The starting design is a 66-residue minibinder that lays two helices and their connecting loop across the strands of its target, a protein from Hyphomicrobiales annotated as "twin-arginine translocation pathway signal". Every structure here is a prediction, and every binding outcome is inferred from those structures, not measured.

Target sequence: MTSRRVVLGAIGIAVAMAGGGPAHAEWRVRELQESSGSGPAIEMSYRSSGERLTMLCSAGAAFVSFAPGYRLPEVPGGIFEGHYSVDNGPLKPIRWRVTQFSAFVTARFAELFLADIAGAAQVFIKFPAVEQTYDVTPLAHHARQLKAVCRLGS

Starting binder: MTPKEKFEKKLKEILRKMKALEFAYNVLKKQSDSGSGISPKEFAEVAFFYLEEDFDELKEKYKKLQ

Structure prediction before any mutation:
Amino acid sequence: MTSRRVVLGAIGIAVAMAGGGPAHAEWRVRELQESSGSGPAIEMSYRSSGERLTMLCSAGAAFVSFAPGYRLPEVPGGIFEGHYSVDNGPLKPIRWRVTQFSAFVTARFAELFLADIAGAAQVFIKFPAVEQTYDVTPLAHHARQLKAVCRLGS
Amino acid sequence: MTPKEKFEKKLKEILRKMKALEFAYNVLKKQSDSGSGISPKEFAEVAFFYLEEDFDELKEKYKKLQ
Repeated sequence: MTSRRVVLGAIGIAVAMAGGGPAHAEWRVRELQESSGSGPAIEMSYRSSGERLTMLCSAGAAFVSFAPGYRLPEVPGGIFEGHYSVDNGPLKPIRWRVTQFSAFVTARFAELFLADIAGAAQVFIKFPAVEQTYDVTPLAHHARQLKAVCRLGS
Repeated sequence: MTPKEKFEKKLKEILRKMKALEFAYNVLKKQSDSGSGISPKEFAEVAFFYLEEDFDELKEKYKKLQ
């Protein structure tokens, strides 16, 4: 069941079999403790080549961050109005605060986004220069913890 | 709740989120130290905006104390 070796790029299971396979695209989930003793935190990050998507919950606060591996074309500090879809559902709005090499989902949208994906199989993210679908089934094992630590769905 | 209690509750929420922001910064810094990840400097540059709506709400609750 879980013994299958999978070599993933963001788009590339079939490419891996053709040779020149990309670096493993994988989710890593870490359960952390806040140094202040405020309780548990959870970090979930996706990495593929130079790309990184990081989600963090701590003390009822949700953070979603993206580094595409190249310089973002937007004005630093500005807001980009993006979209996402869960499991081929309807497009939903999401707002990113853009910097030179990173983008950060605004606080309210980070909570909504994590609530939506915390049991989903995949999420499609539409960003200015990139459209990408992420397999988020590895996060399903942590859905209850996500909801509790980020205080989602209340 | 009284207006005072609503204000104090919001203030405590903001203080909690400030600690969470510090924690998030430290997590991103550790990722950056391992040679990849999201920029902790850029996170710090926009961190205030994470709390922008919370501070606006706090100001409105303060006005109801006057």

Binder residues A20, L21 and A24 in helix 1, with F43 and Y50 in helix 2, gather around target F63. Binder F23 and V27 cover target L56, and I38 anchors the loop. Helix 2 also makes polar contacts, including salt bridges from E52 and E53 to target R97 and R108.

Each candidate applies swaps to the binder and is compared with the incumbent, the best design so far.

## Candidate 1

The binder with I38->Q + E52->S is predicted to underperform the incumbent by a wide margin. In the loop, I38 packs against target R52, T54, S65, F66, A67 and F104. Glutamine gains a hydrogen bond to S65 but touches only S65 and A67. In helix 2, S52 gives up the salt bridge to target R97. Either loss could be responsible.

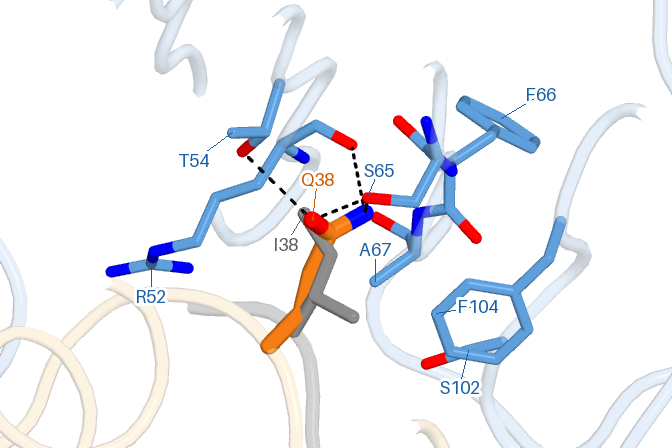
I38->Q near target R52, T54, S65, A67 and F104, with the old side chain gray, the new one orange and target residues blue. The close-ups each come from a single predicted structure, whose polar contacts are dashed; a bond that most other predictions lack is treated as absent in the text.

## Candidate 2

For L21->N + F49->V, the predicted direction of binding is steeply downward. N21 still meets target F63, but a polar amide is probably a poor partner for that ring. In helix 2, the smaller V49 hardly reaches target R97, which phenylalanine lies against. Binder Y50 also loses its contacts with target A62 and F63, so the damage spreads beyond the swaps.

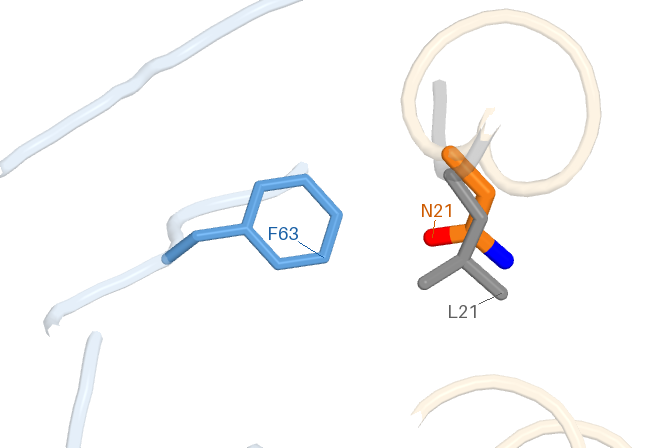
L21->N beside target F63.

## Candidate 3

With E42->Q + E45->D, predicted affinity rises. In helix 2, E42 hydrogen-bonds to the target stretch from T99 to S102, whereas Q42 has no lasting contact. D45, replacing a residue that also had none, only brushes target R97.

The pose shifts, bringing binder L28 and V46 onto target F63, and binder K17 onto target A107. This new packing may outweigh the lost hydrogen bonds, though neither swap can be credited alone. Both carry forward into the new incumbent.

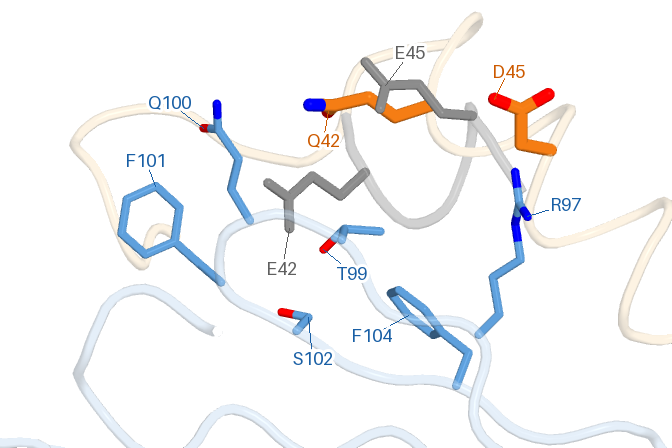
E42->Q + E45->D near target R97, T99, Q100, F101 and S102.

## Candidate 4

Introduced into this binder, A24->Y + D45->E is a large setback for predicted binding. In helix 1, A24 sits against target F63, while tyrosine reaches instead to target L56 and hydrogen-bonds to E43. E45 merely grazes target T99. The pose shifts and binder F23 and V27 leave target L56, suggesting that the ring takes up room the helix needs to settle.

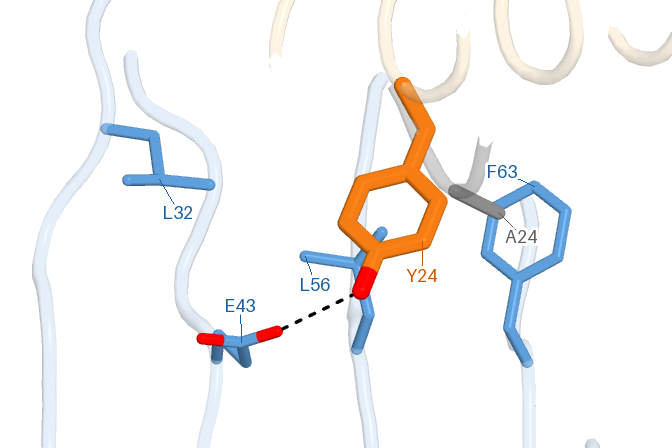
A24->Y among target L32, E43, L56 and F63.

## Candidate 5

L21->E + E52->Q pushes predicted binding sharply downward. No reliable pose emerges, so there are no new contacts to read. E52 has only a faint contact with target R95 to lose, while L21 rests on target F63. Placing a charge against that ring is the likelier problem, consistent with the earlier asparagine.

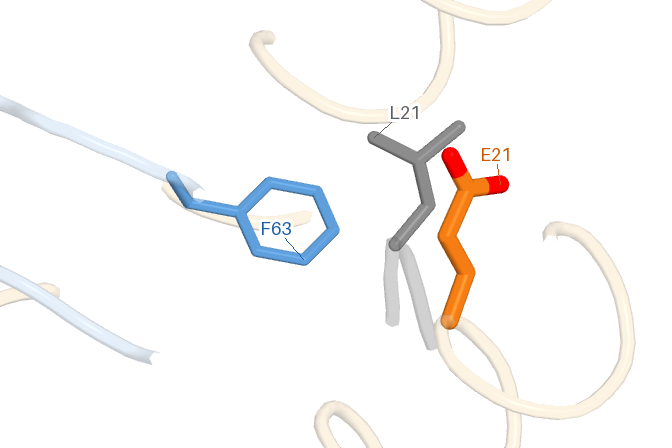
L21->E and target F63.

## Candidate 6

The V27->L + E53->S variant is expected to bind far less avidly than the incumbent. In helix 1, L27 keeps target L56 and adds L32. In helix 2, S53 touches target R108 but loses glutamate's hydrogen bond to T106. Binder V46 also leaves target F63, and binder Q31 trades its hydrogen bond to target T54 for one to E43. The longer leucine may be disturbing the fit.

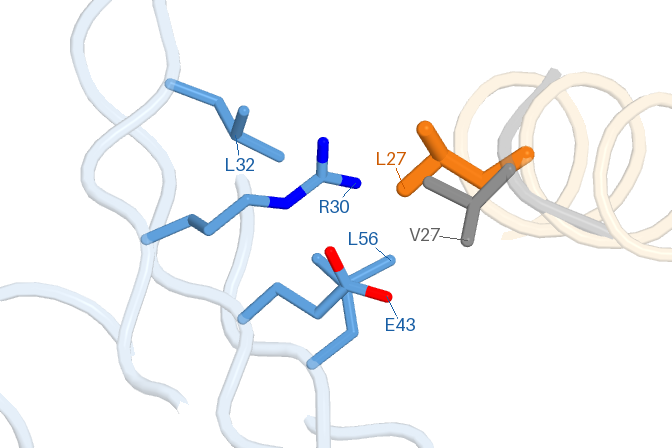
V27->L near target L32, E43 and L56.

## Candidate 7

The binder with K17->R + E53->L is predicted to underperform the incumbent. In helix 1, R17 keeps target A107 and adds a salt bridge to E111. L53 packs against target T106, R108 and F109 but cannot hydrogen-bond to T106. A greasy side chain may suit this polar spot poorly, although the contacts, mostly gains, do not clearly explain the decline.

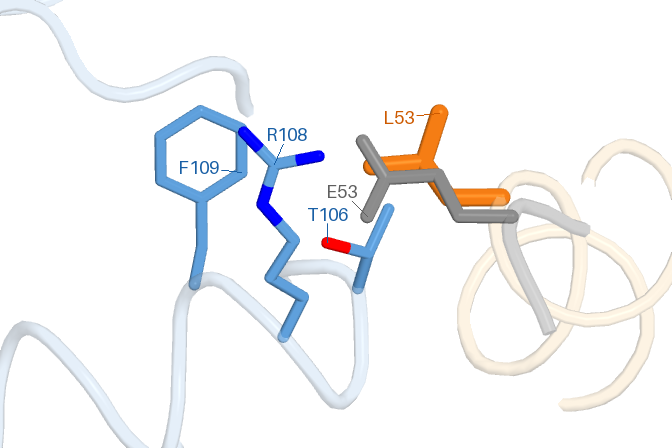
E53->L near target T106, R108 and F109.

## Candidate 8

For V27->I + S34->D, computed binding heads downward. I27 touches target L56 just as valine does. In the loop, D34 forms a salt bridge to target R52 where serine had no steady partner. These contacts leave the drop unexplained, but both enlargements of V27 now belong to weaker candidates, hinting at limited room.

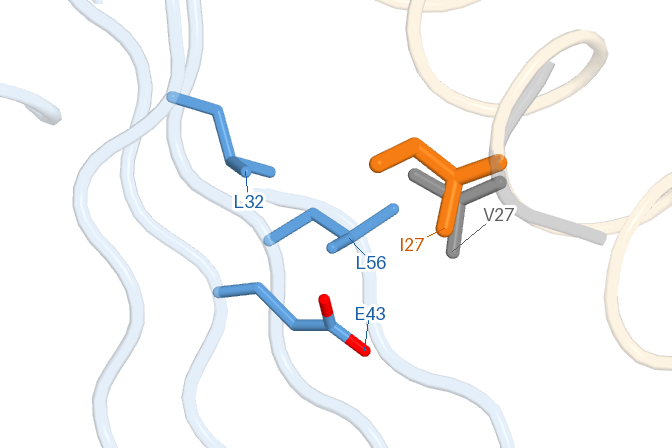
V27->I near target L32, E43 and L56.

## Candidate 9

With A20->L + S34->I, predicted affinity rises. In helix 1, A20 touches only target S58, whereas leucine spreads across target L56, C57, A61, A62 and F63. In the loop, I34 finds target A67. Binder R16 also moves away from target A59 and from the like charge of R151.

Filling a hydrophobic patch with leucine is the most plausible source of the gain, though it is not tested alone. Both swaps join the incumbent.

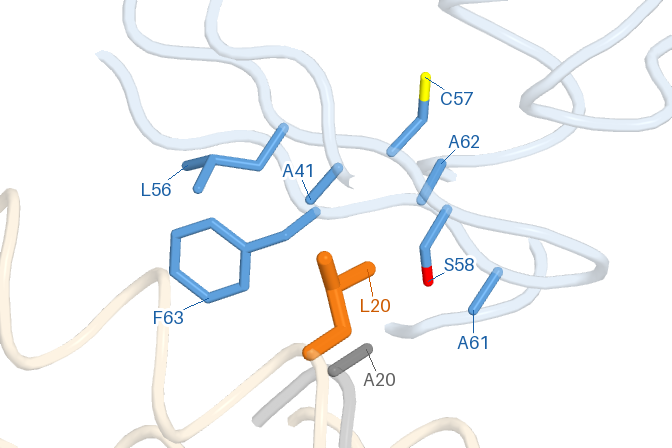
A20->L among target L56, C57, S58, A61, A62 and F63.

## Candidate 10

G35->Y + E53->D is a neutral change for predicted binding. The loop glycine has no steady contact, while tyrosine lies against target G69 and F101. The shorter D53 only skims target T106 and R108, giving up glutamate's hydrogen bond and salt bridge. Gain and loss may cancel, or neither may matter much. The incumbent stays.

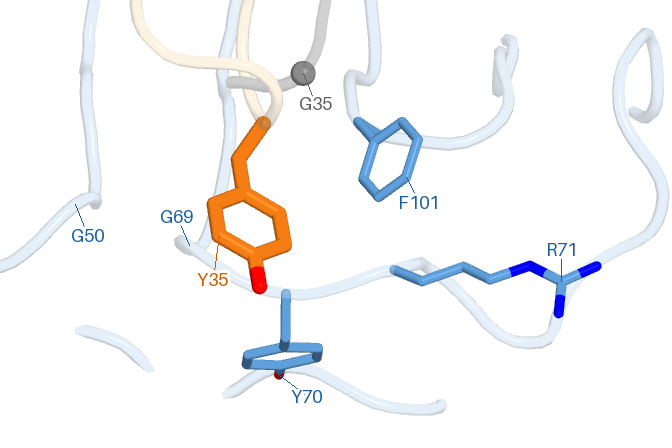
G35->Y near target G69, Y70 and F101, with the old binder laid onto the new pose.

## Candidate 11

G35->Y + Q42->E moves predicted binding essentially nowhere. Y35 again meets target F101. The restored E42 just brushes target Q100, without rebuilding its original hydrogen bonds. In this pose, charge at binder position 42 appears to matter little.

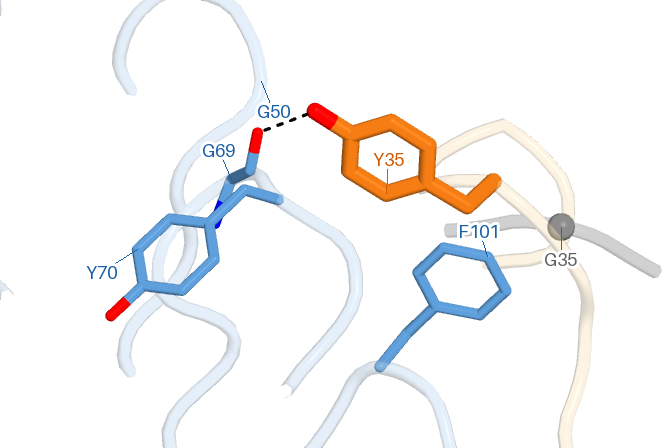
G35->Y near target G50, G69, Y70 and F101.

## Candidate 12

The F23->L + G35->Y variant is expected to bind about as well as the incumbent. In helix 1, F23 packs on target L32 and A41, while leucine makes only glancing contacts. Y35 touches target G69 and F101 and hydrogen-bonds to the G69 backbone. The ring at position 23 seems dispensable, at least with tyrosine present.

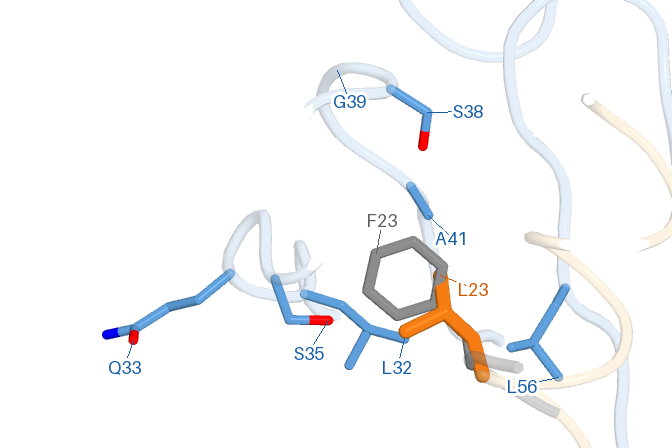
F23->L near target L32, S35, A41 and L56.

## Candidate 13

The binder with K30->E + G35->Y matches the incumbent in predicted binding. In helix 1, K30 has no steady partner. Glutamate pairs with target R30 but also approaches target E43, so attraction may be offset by repulsion. Y35 now hydrogen-bonds to target S65 and packs on A67 and S102. Its changing partners suggest it has no well-defined pocket.

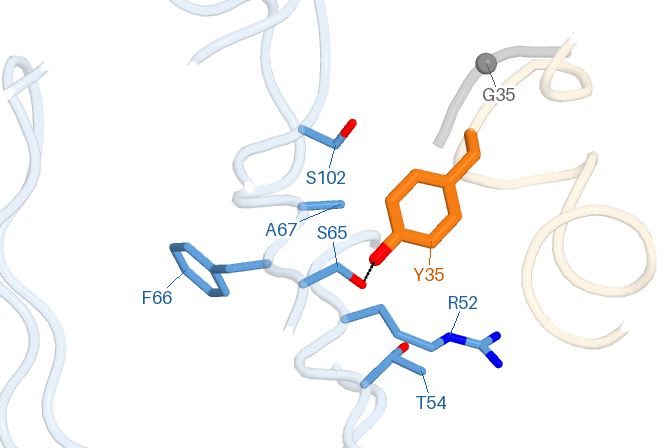
G35->Y near target S65, A67 and S102, with the old binder laid onto the new pose.

## Candidate 14

For S32->G + G37->K, predicted binding holds level. Neither loop position has a steady target contact before or after, which probably explains the tolerance. Elsewhere, binder L28 gains target F104, while binder V46 leaves target F63 and binder E53 loses its salt bridge to target R108.

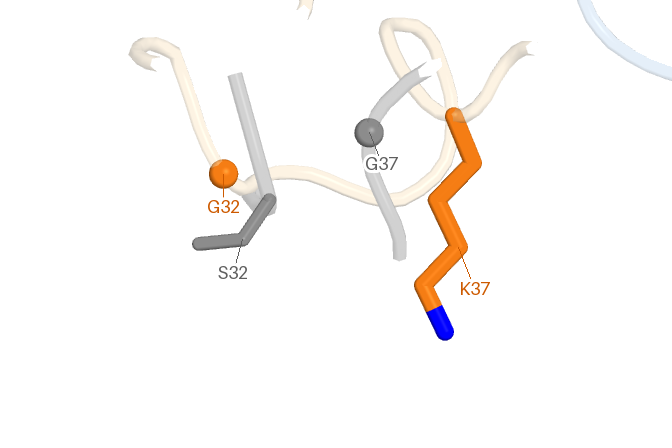
S32->G + G37->K, with no target residue close enough to draw.

## Candidate 15

With D33->E + I34->Y, predicted affinity stays about where it was. In the loop, E33 preserves aspartate's salt bridges to target R47 and R52 and adds packing on R52 and A67. Y34 loses isoleucine's contact with target A67. Either acid appears to serve the arginine pair, and the longer one may make up for the lost packing.

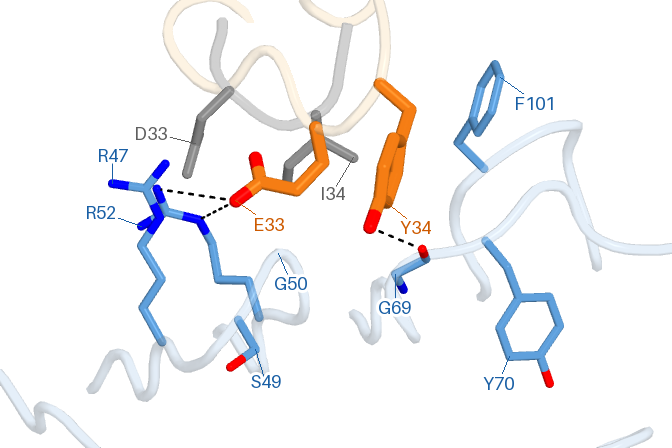
D33->E + I34->Y near target R47, R52, G69 and F101.

## Candidate 16

F43->Y + V46->A is a severe setback for predicted binding, and no trustworthy pose is found. In the incumbent, both helix 2 residues press on target F63, and V46 also meets F104. Tyrosine may force a hydroxyl into this nonpolar cluster, and alanine may leave a gap, but the two effects cannot be separated.

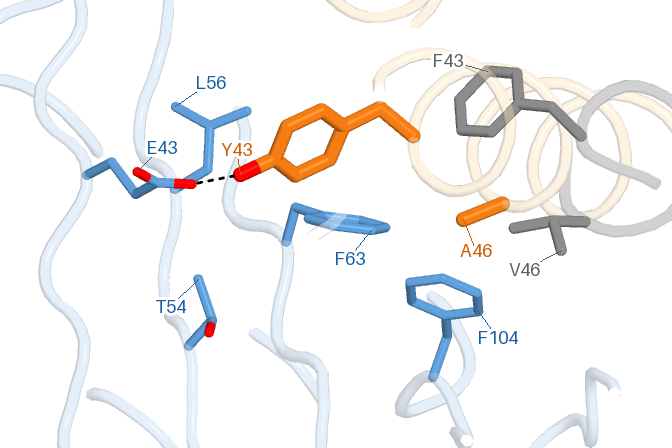
F43->Y + V46->A with target T54, L56, F63 and F104.

## Candidate 17

K19->Y + A24->W drives predicted binding far downward. In helix 1, Y19 packs on target S36, which lysine only grazes. W24 keeps target F63 and adds L56, but binder L20 loses target C57 and F63, and binder Y50 loses its packing on target A62. As with tyrosine at position 24, a bulky ring seems to displace its neighbours.

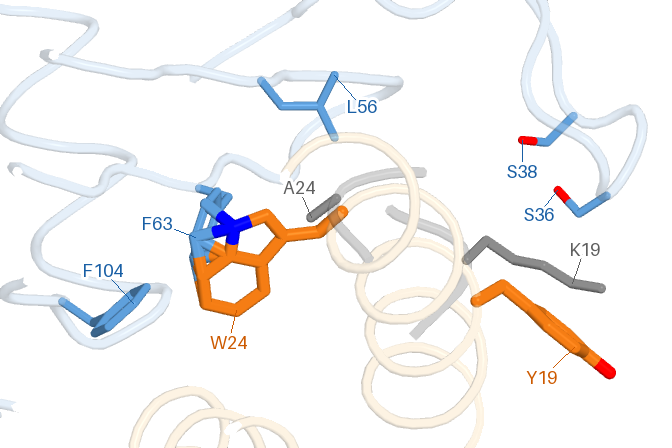
K19->Y + A24->W near target S36, S38, L56 and F63.

## Candidate 18

The D33->F + V46->Y variant is expected to bind less avidly than the incumbent. F33 packs on target R52 and A67 but forfeits the salt bridges to R47 and R52. Y46 keeps target F104 and loses F63. Either the missing charge or a poorer fit in the hydrophobic cluster could account for the result.

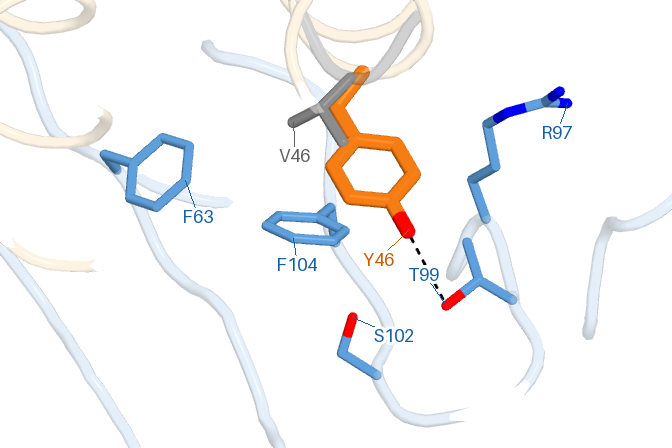
V46->Y near target F63, R97 and F104.

## What this target wants

The best design overall is candidate 9, which carries A20->L + S34->I + E42->Q + E45->D. It has a confidently modelled interface and is predicted to bind far better than the start.

Final binder: MTPKEKFEKKLKEILRKMKLLEFAYNVLKKQSDIGSGISPKQFADVAFFYLEEDFDELKEKYKKLQ

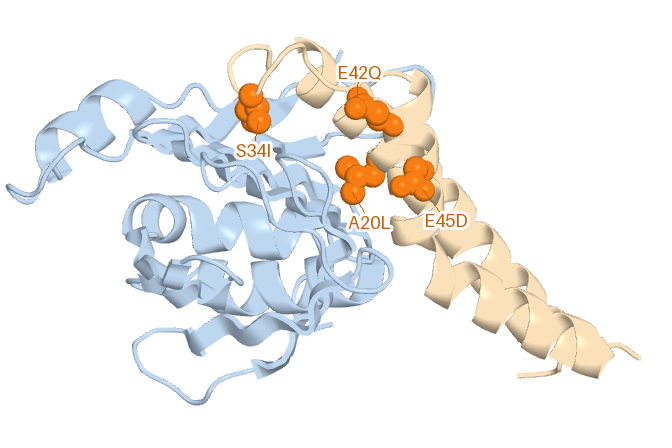
The final complex, with the target pale blue, the binder pale orange and side chains that differ from the start as orange spheres.

The predictions favor a closely fitted hydrophobic cluster around target F63, built from binder L20, L21, A24, L28, F43, V46 and Y50. Position 20 has room for leucine, while 24 appears to need a small side chain, and valine fares best at 27 and 46. Beside this core, the favored design keeps binder I38 on target F104 and binder F49 against target R97.

At the rim, the predictions favor an acid at binder position 33, facing target R47 and R52. Glutamates at 52 and 53 meet target R95 and R108, although those salt bridges can lapse without a predicted cost. Binder positions 23, 30, 32, 35, 37 and 42 tolerate the swaps tried.

Since swaps always come in pairs, the warnings are inferences: avoid polar residues at binder positions 21 and 38, large rings at 24, and extra bulk at 27. Added contacts are no guarantee of better predicted binding, especially when they unseat the packing around target F63.